# Tuning a minibinder against FliW

The target is the flagellar assembly protein FliW from Ignavibacteriota: MKIQNKQFGEIEFEQNSVIKFDEGLLGFEELKQFLLITEKDGFFFWLTSIDQPEIIFPLFSIKLLNEELKPLESVEPFGIVKLDKEPQNITINLKAPVFIDQDNKIGYQKIVENEEYPVDYPLFTNN

The starting binder is a helical miniprotein of 63 residues: MLTVEQVKRFVAKMDPERAEFYARLIEAREAGDEDAIARLRENGPEGTESLADFLEMFFRALQ

Folding the sequences together gives this model.
Amino acid sequence: MKIQNKQFGEIEFEQNSVIKFDEGLLGFEELKQFLLITEKDGFFFWLTSIDQPEIIFPLFSIKLLNEELKPLESVEPFGIVKLDKEPQNITINLKAPVFIDQDNKIGYQKIVENEEYPVDYPLFTNN
Amino acid sequence: MLTVEQVKRFVAKMDPERAEFYARLIEAREAGDEDAIARLRENGPEGTESLADFLEMFFRALQ
Repeated sequence: MKIQNKQFGEIEFEQNSVIKFDEGLLGFEELKQFLLITEKDGFFFWLTSIDQPEIIFPLFSIKLLNEELKPLESVEPFGIVKLDKEPQNITINLKAPVFIDQDNKIGYQKIVENEEYPVDYPLFTNN
Repeated sequence: MLTVEQVKRFVAKMDPERAEFYARLIEAREAGDEDAIARLRENGPEGTESLADFLEMFFRALQ
């Protein structure tokens, strides 16, 4: 199976690599099949739509930002990243985290009802 | 915000060779030792380029 986009070029994958989002993502409820692309040791993960390969959600692990989170077996919490050319403007959405279970190949997004989890949490400090 | 200490703890959990490499690279960046940074990156273990690039961006943001 193959898809293509400007960021990664041609991506060849097996059906068992597909992560299913039965309810899609907020604002993209029709997109239900994704690949999770990363680089060795990389901190960014790229949740790439199979049906619309030009649509890519940059993800960052919430566990890196909150080490007191207990791991839930195979489910990892991520925040969607708003990238910017200036690192100090890069933010992560902690209000609506994306949860991915790579063992079972499922994912979902939930809104967290906690005032301490903003939509635009700064990822890097600004001197 | 992501801190230097959080990054240090994360890389320390990697295999010993990569953990040592990233620890040295972080120390060199904290010291502003551009010659040490260059030497470390030139001789780095295979597959370390992506995180090394991230560290460059991260420390630039700390400036």

The site on FliW has a hydrophobic patch made of Phe43, Phe44, Phe60, Leu64, Leu65 and Phe124. Around it lie the charged loop Glu39–Asp41, Glu67, Pro87 and the C-terminal stretch from Tyr121 onward. The binder covers the patch with its N-terminus and its first and fourth helices, while its second helix meets the charged loop.

All structures and binding effects described here are computed, not measured. Each design is made from the best design so far and compared with it.

## Design 1: F10R

The binder's Phe10, in the first helix, packs against target Phe43 and Leu64. With arginine there, predicted binding is much stronger, and the mutation is kept.

Arg10 still touches Phe43 and adds a hydrogen bond to the backbone of target Gly42. Arginine probably suits this border of the patch because its aliphatic stem can lie on a ring while its tip reaches polar atoms.

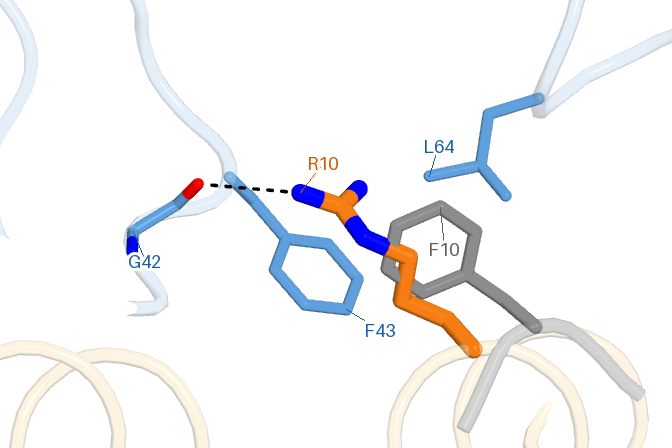
F10R with target Gly42, Phe43 and Leu64; the old side chain is gray, the new one orange and the target's residues blue. Only one of the repeated predictions is pictured each time, with dashes for its possible hydrogen bonds; the text goes by what most predictions agree on, which may be fewer bonds.

## Design 2: F58M

Phe58, in the binder's fourth helix, rests on target Phe124. The methionine version ranks higher and becomes the best design so far.

Met58 has the same partner, so the contacts alone do not explain the gain. A flexible chain may fit against the ring more easily than a second rigid ring does.

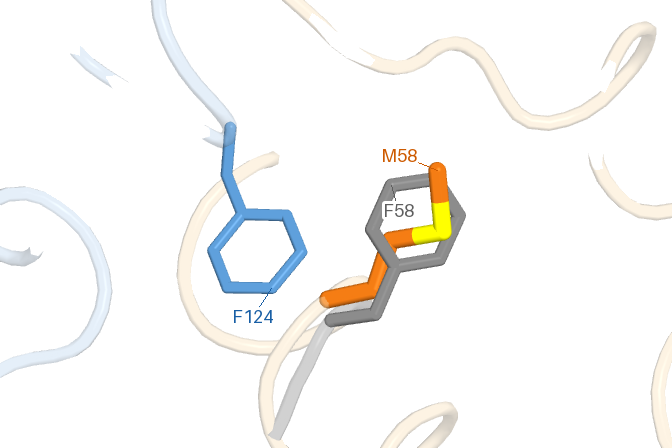
F58M beside target Phe124.

## Design 3: Q6E/T48H/L51W/A61Q

The binder's Gln6 hydrogen-bonds to the backbone of target Leu64, and Thr48 grazes target Asp41. Binder Leu51 contacts Asp41 and Phe43, while Ala61 sits against target Pro87, Gln88 and Phe124. This design ranks far lower and is dropped.

No reliable binding pose emerges. Tryptophan might crowd the interface, and glutamate normally cannot donate a hydrogen bond to a backbone carbonyl, but no single mutation can be blamed.

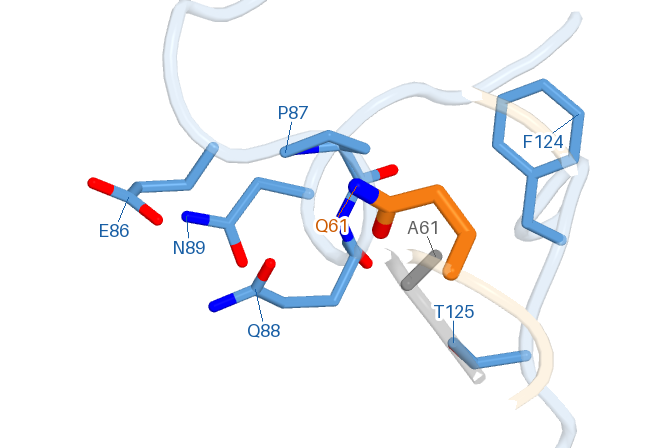
A61Q, laid onto the earlier design's pose, near target Pro87, Gln88 and Phe124.

## Design 4: M1P

The binder's Met1 makes a backbone hydrogen bond to target Tyr121 and touches Phe124, Thr125 and Asn126. The predicted effect of proline is positive, and it is carried forward.

Pro1 packs on Tyr121 instead of hydrogen-bonding to it and keeps the other partners, while binder Leu2 gains contact with target Leu123. The compact ring may help seat the N-terminus in this design.

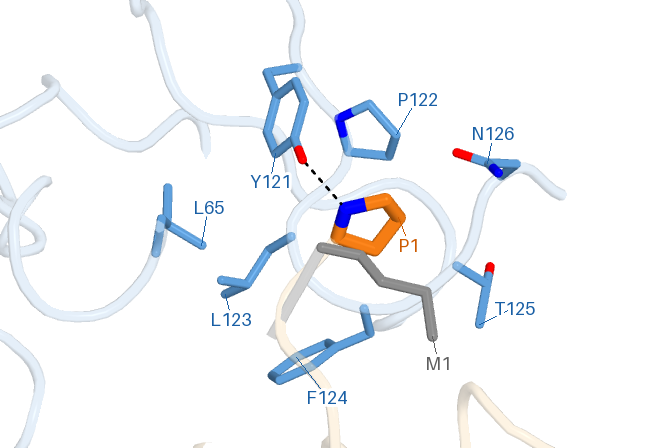
M1P along target Tyr121 through Asn126.

## Design 5: L2M/R18E/L51Y/R60F

Binder Leu2 touches target Phe60, Leu65 and Leu123, and Arg18 forms a salt bridge with target Asp41, close to Lys40. Binder Leu51 lies on Asp41 and Phe43, and Arg60 on target Pro87. Predicted binding is much weaker, so the set is discarded.

The complex cannot be modelled with confidence. Replacing the salt bridge with a negative charge beside Asp41 is one plausible cause, though the mutations are not separated here.

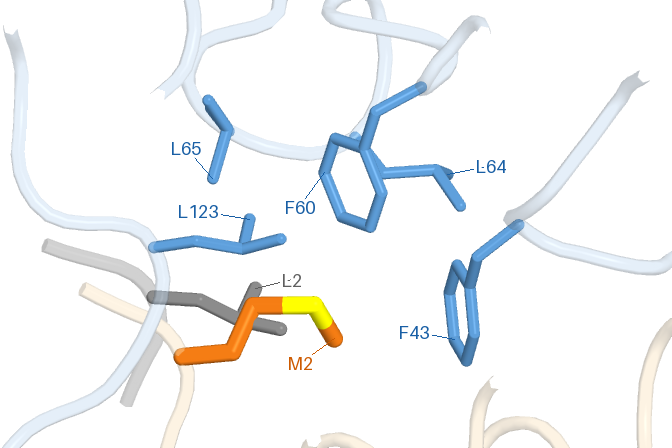
L2M with target Phe43, Phe60, Leu64, Leu65 and Leu123.

## Design 6: A61P

Ala61, near the end of the binder's fourth helix, contacts target Pro87, Gln88 and Phe124. The proline variant is predicted to bind far worse and is set aside.

It has no dependable pose. Proline lacks the amide hydrogen that helical hydrogen bonding needs, so it probably distorts this end of the helix.

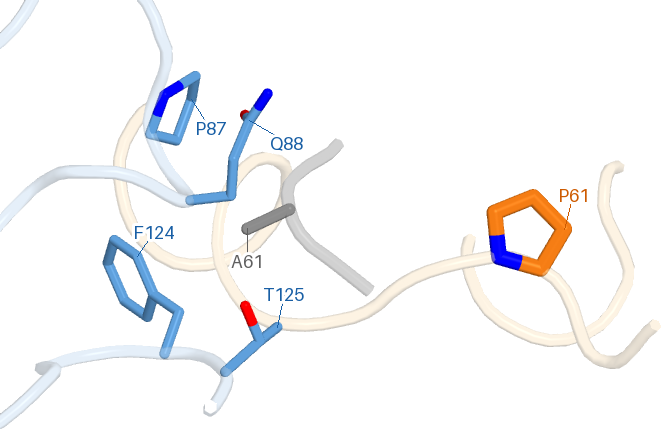
A61P, laid onto the earlier design's pose, near target Pro87, Gln88, Phe124 and Thr125.

## Design 7: M14Y

Met14, in the loop after the binder's first helix, leans on target Asp41. Tyrosine ranks far lower, and methionine stays.

Without a trustworthy pose, the contacts offer no explanation. A rigid ring may not fit where binder Arg18, Tyr22 and Leu51 also gather around Asp41.

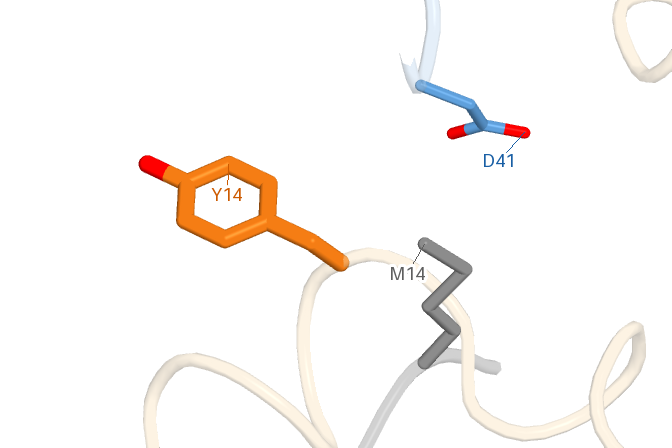
M14Y, laid onto the earlier design's pose, beside target Asp41.

## Design 8: Q6Y

In the best design so far, binder Gln6 hydrogen-bonds to the backbone of target Leu65. The predicted effect of tyrosine is strongly negative, and it is not kept.

Tyr6 packs against target Phe43, Leu64 and Glu67, but the hydrogen bond is gone. Binder Leu2 also loses its packing on Leu65 and Leu123, and Arg10 loses Leu64. The ring seems to win its contacts at its neighbors' expense.

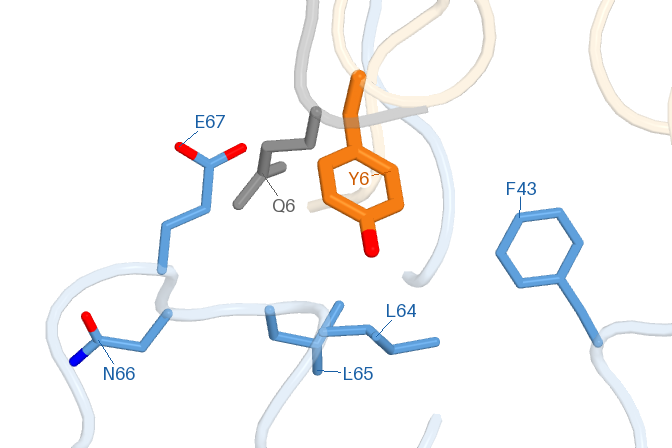
Q6Y with target Phe43, Leu64, Leu65 and Glu67.

## Design 9: L2Y/R10Y/F54E/M58N

Binder Leu2 touches target Phe60, Leu65 and Leu123, and Arg10 lies on Phe43 and Leu64. Binder Phe54 meets target Phe43, Phe44, Phe60 and Phe124, and Met58 also meets Phe124. The design is predicted to bind much worse and goes no further.

No convincing pose is found. Burying glutamate among aromatic rings should be costly, which makes F54E a likely, though unproven, contributor.

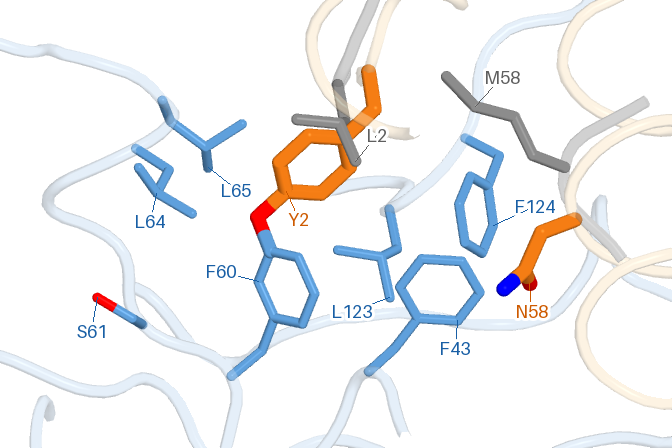
L2Y/M58N with target Phe43, Phe60, Leu65, Leu123 and Phe124.

## Design 10: L2M

Besides packing on target Phe60, Leu65 and Leu123, binder Leu2 forms a backbone-to-backbone hydrogen bond with Leu123. Methionine leaves predicted binding about the same, and leucine is retained.

Met2 trades Leu65 for Phe43 and keeps the hydrogen bond, while binder Pro1 loses target Thr125. This looks like an even exchange, and it suggests that L2M alone does not account for design 5.

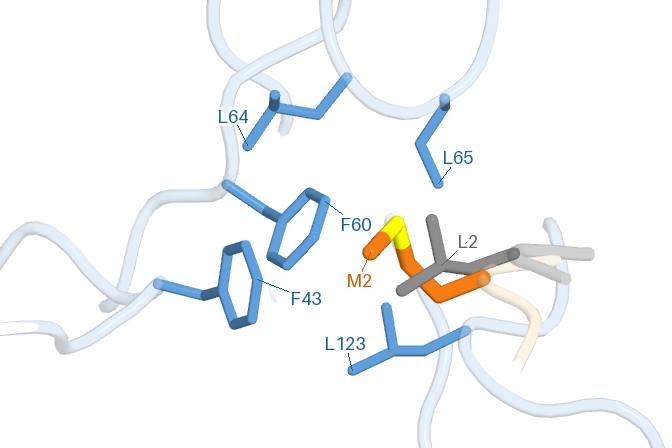
L2M among target Phe43, Phe60, Leu65 and Leu123.

## Design 11: P1M/L2I/M58L/R60K

Binder Pro1 lies along the target's C-terminal stretch, and Leu2 touches target Phe60, Leu65 and Leu123. Binder Met58 and Arg60 contact Phe124 and Pro87, respectively. The combination ranks lower and is dropped.

Met1 regains the Tyr121 hydrogen bond, Ile2 exchanges Leu65 for Phe124, and Leu58 and Lys60 keep their positions' partners. Binder Arg10, whose hydrogen bond to Gly42 comes and goes between models, regains it but leaves Leu64. Binder Gln6 loses its hydrogen bond, and Ala61 loses Gln88. These scattered losses may add up, but cannot be assigned to one mutation.

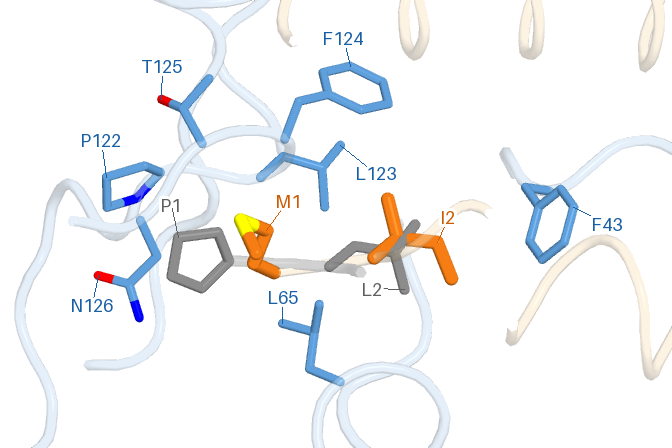
P1M/L2I with target Phe43, Leu65 and Pro122 through Asn126.

## Design 12: R60K

The binder's Arg60, in the fourth helix, packs on target Pro87. Lysine ranks about level with it and is not adopted.

Lys60 only brushes Pro87, so close packing there appears to matter little.

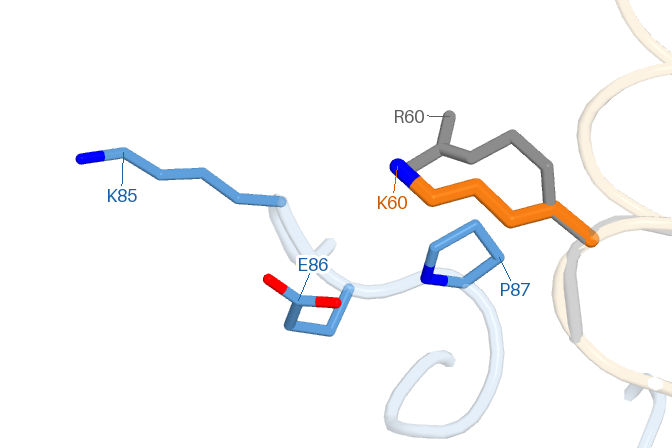
R60K near target Lys85, Glu86 and Pro87.

## Design 13: L2M/Q6K/A19Q/S50A

Binder Leu2 contacts target Phe60, Leu65 and Leu123, and Gln6 hydrogen-bonds to the Leu65 backbone. Binder Ala19 has no lasting target contact, while Ser50 touches and hydrogen-bonds to target Glu39. Predicted binding is stronger, making this the best design so far.

Met2 packs on target Phe43 and Phe60 and keeps the backbone bond to Leu123. Lys6 hydrogen-bonds to the Leu64 backbone, Gln19 still has no steady partner, and Ala50 touches Glu39 without a hydrogen bond. Binder Arg10 gives up Leu64 and bonds to Gly42. Since L2M alone is neutral, the gain probably involves the other mutations or their combination.

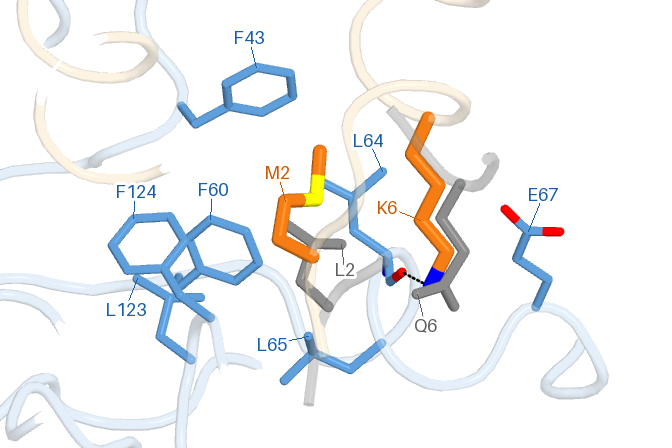
L2M/Q6K with target Phe43, Phe60, Leu64, Leu65, Glu67 and Leu123.

## Design 14: P1M

Binder Pro1 touches target Tyr121, Phe124, Thr125 and Asn126. Returning to methionine has no clear predicted effect, so proline remains.

Met1 restores the backbone hydrogen bond to Tyr121 and keeps the other partners. Proline's advantage in design 4 therefore seems to depend on the surrounding sequence.

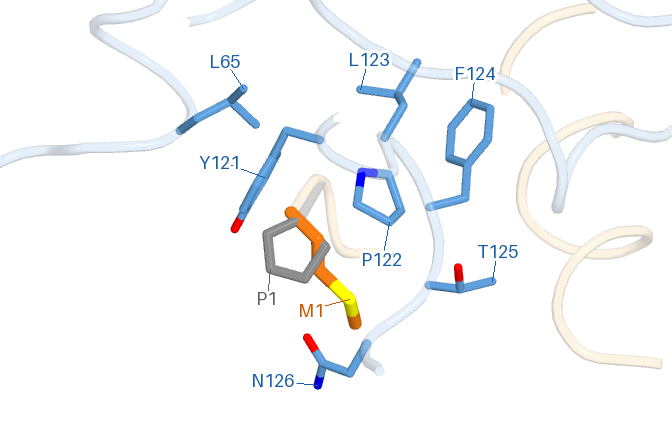
P1M along target Tyr121 through Asn126.

## Design 15: A61L

Binder Ala61 sits against target Pro87, Gln88 and Phe124. The leucine variant is predicted to bind about as well, and alanine is kept.

Leu61 leaves Pro87 and reaches target Thr125 and Asn126. Binder Phe54 and Leu62 gain contacts while Pro1 and Met57 lose some, so the changes may cancel. There is evidently room here, suggesting that proline's problem in design 6 is backbone geometry rather than size.

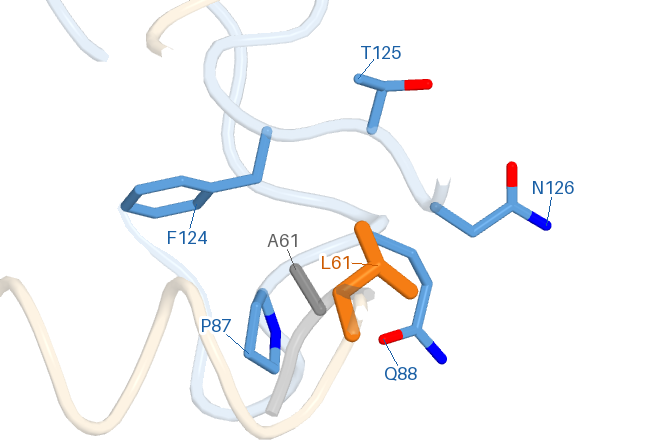
A61L with target Pro87, Gln88 and Phe124 through Asn126.

## Design 16: M2I/K6Q/E42A/R60K

Binder Met2 packs on target Phe43 and Phe60, and Lys6 bonds to the Leu64 backbone. The binder's Glu42 has no stable target contact, and its Arg60 touches Pro87 and now hydrogen-bonds to the backbone of target Lys85. The ranking hardly moves, and the mutations are not taken up.

Ile2 adds packing on target Leu123 and Phe124, and Gln6 bonds to both Leu64 and Glu67. Ala42 remains out of contact, and Lys60 loses the Lys85 bond and only skims Pro87. The gains and losses may offset each other.

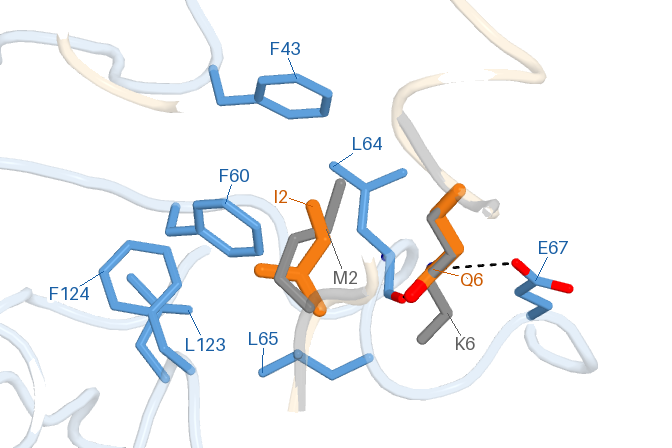
M2I/K6Q with target Phe43, Phe60, Leu64, Glu67, Leu123 and Phe124.

## The final design

The best overall is design 13: PMTVEKVKRRVAKMDPERQEFYARLIEAREAGDEDAIARLRENGPEGTEALADFLEMMFRALQ

It carries M1P/L2M/Q6K/F10R/A19Q/S50A/F58M, ranks far higher than the start and has a confidently predicted interface.

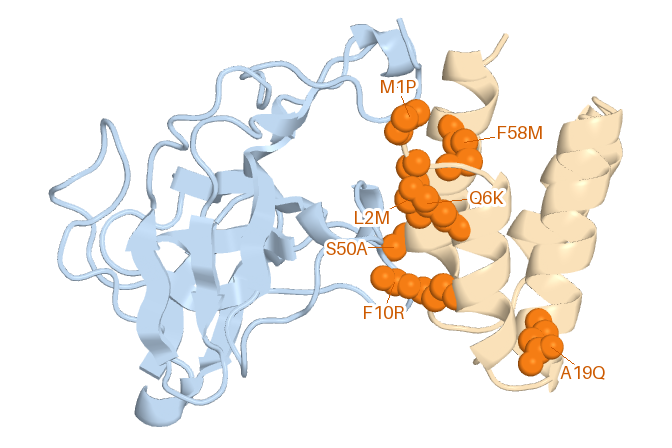
The final complex, with the target pale blue, the binder pale orange and the side chains that differ from the start as orange spheres.

## What FliW wants from a binder

The predictions favor hydrophobic coverage of the target's aromatic patch. Binder Phe54 sits at its center, flanked by Val7, Leu51, Met57 and Met58, and methionine outranks phenylalanine at position 58. Position 2 accepts leucine or methionine, and apparently isoleucine, with its backbone bonded to target Leu123. Proline or methionine serves at position 1, and alanine or leucine at 61.

At the rim, they favor long polar side chains that can hydrogen-bond to the target's backbone: arginine at binder position 10, the largest single gain, and lysine or glutamine at 6. The final design also keeps binder Arg9 paired with target Glu67, and Met14, Arg18 and Tyr22 around target Asp41.

The predictions argue against tyrosine at binder positions 6 and 14 and proline at 61. Acidic residues at 18 or 54 and large rings at 51 also look risky, though they appear only alongside other mutations.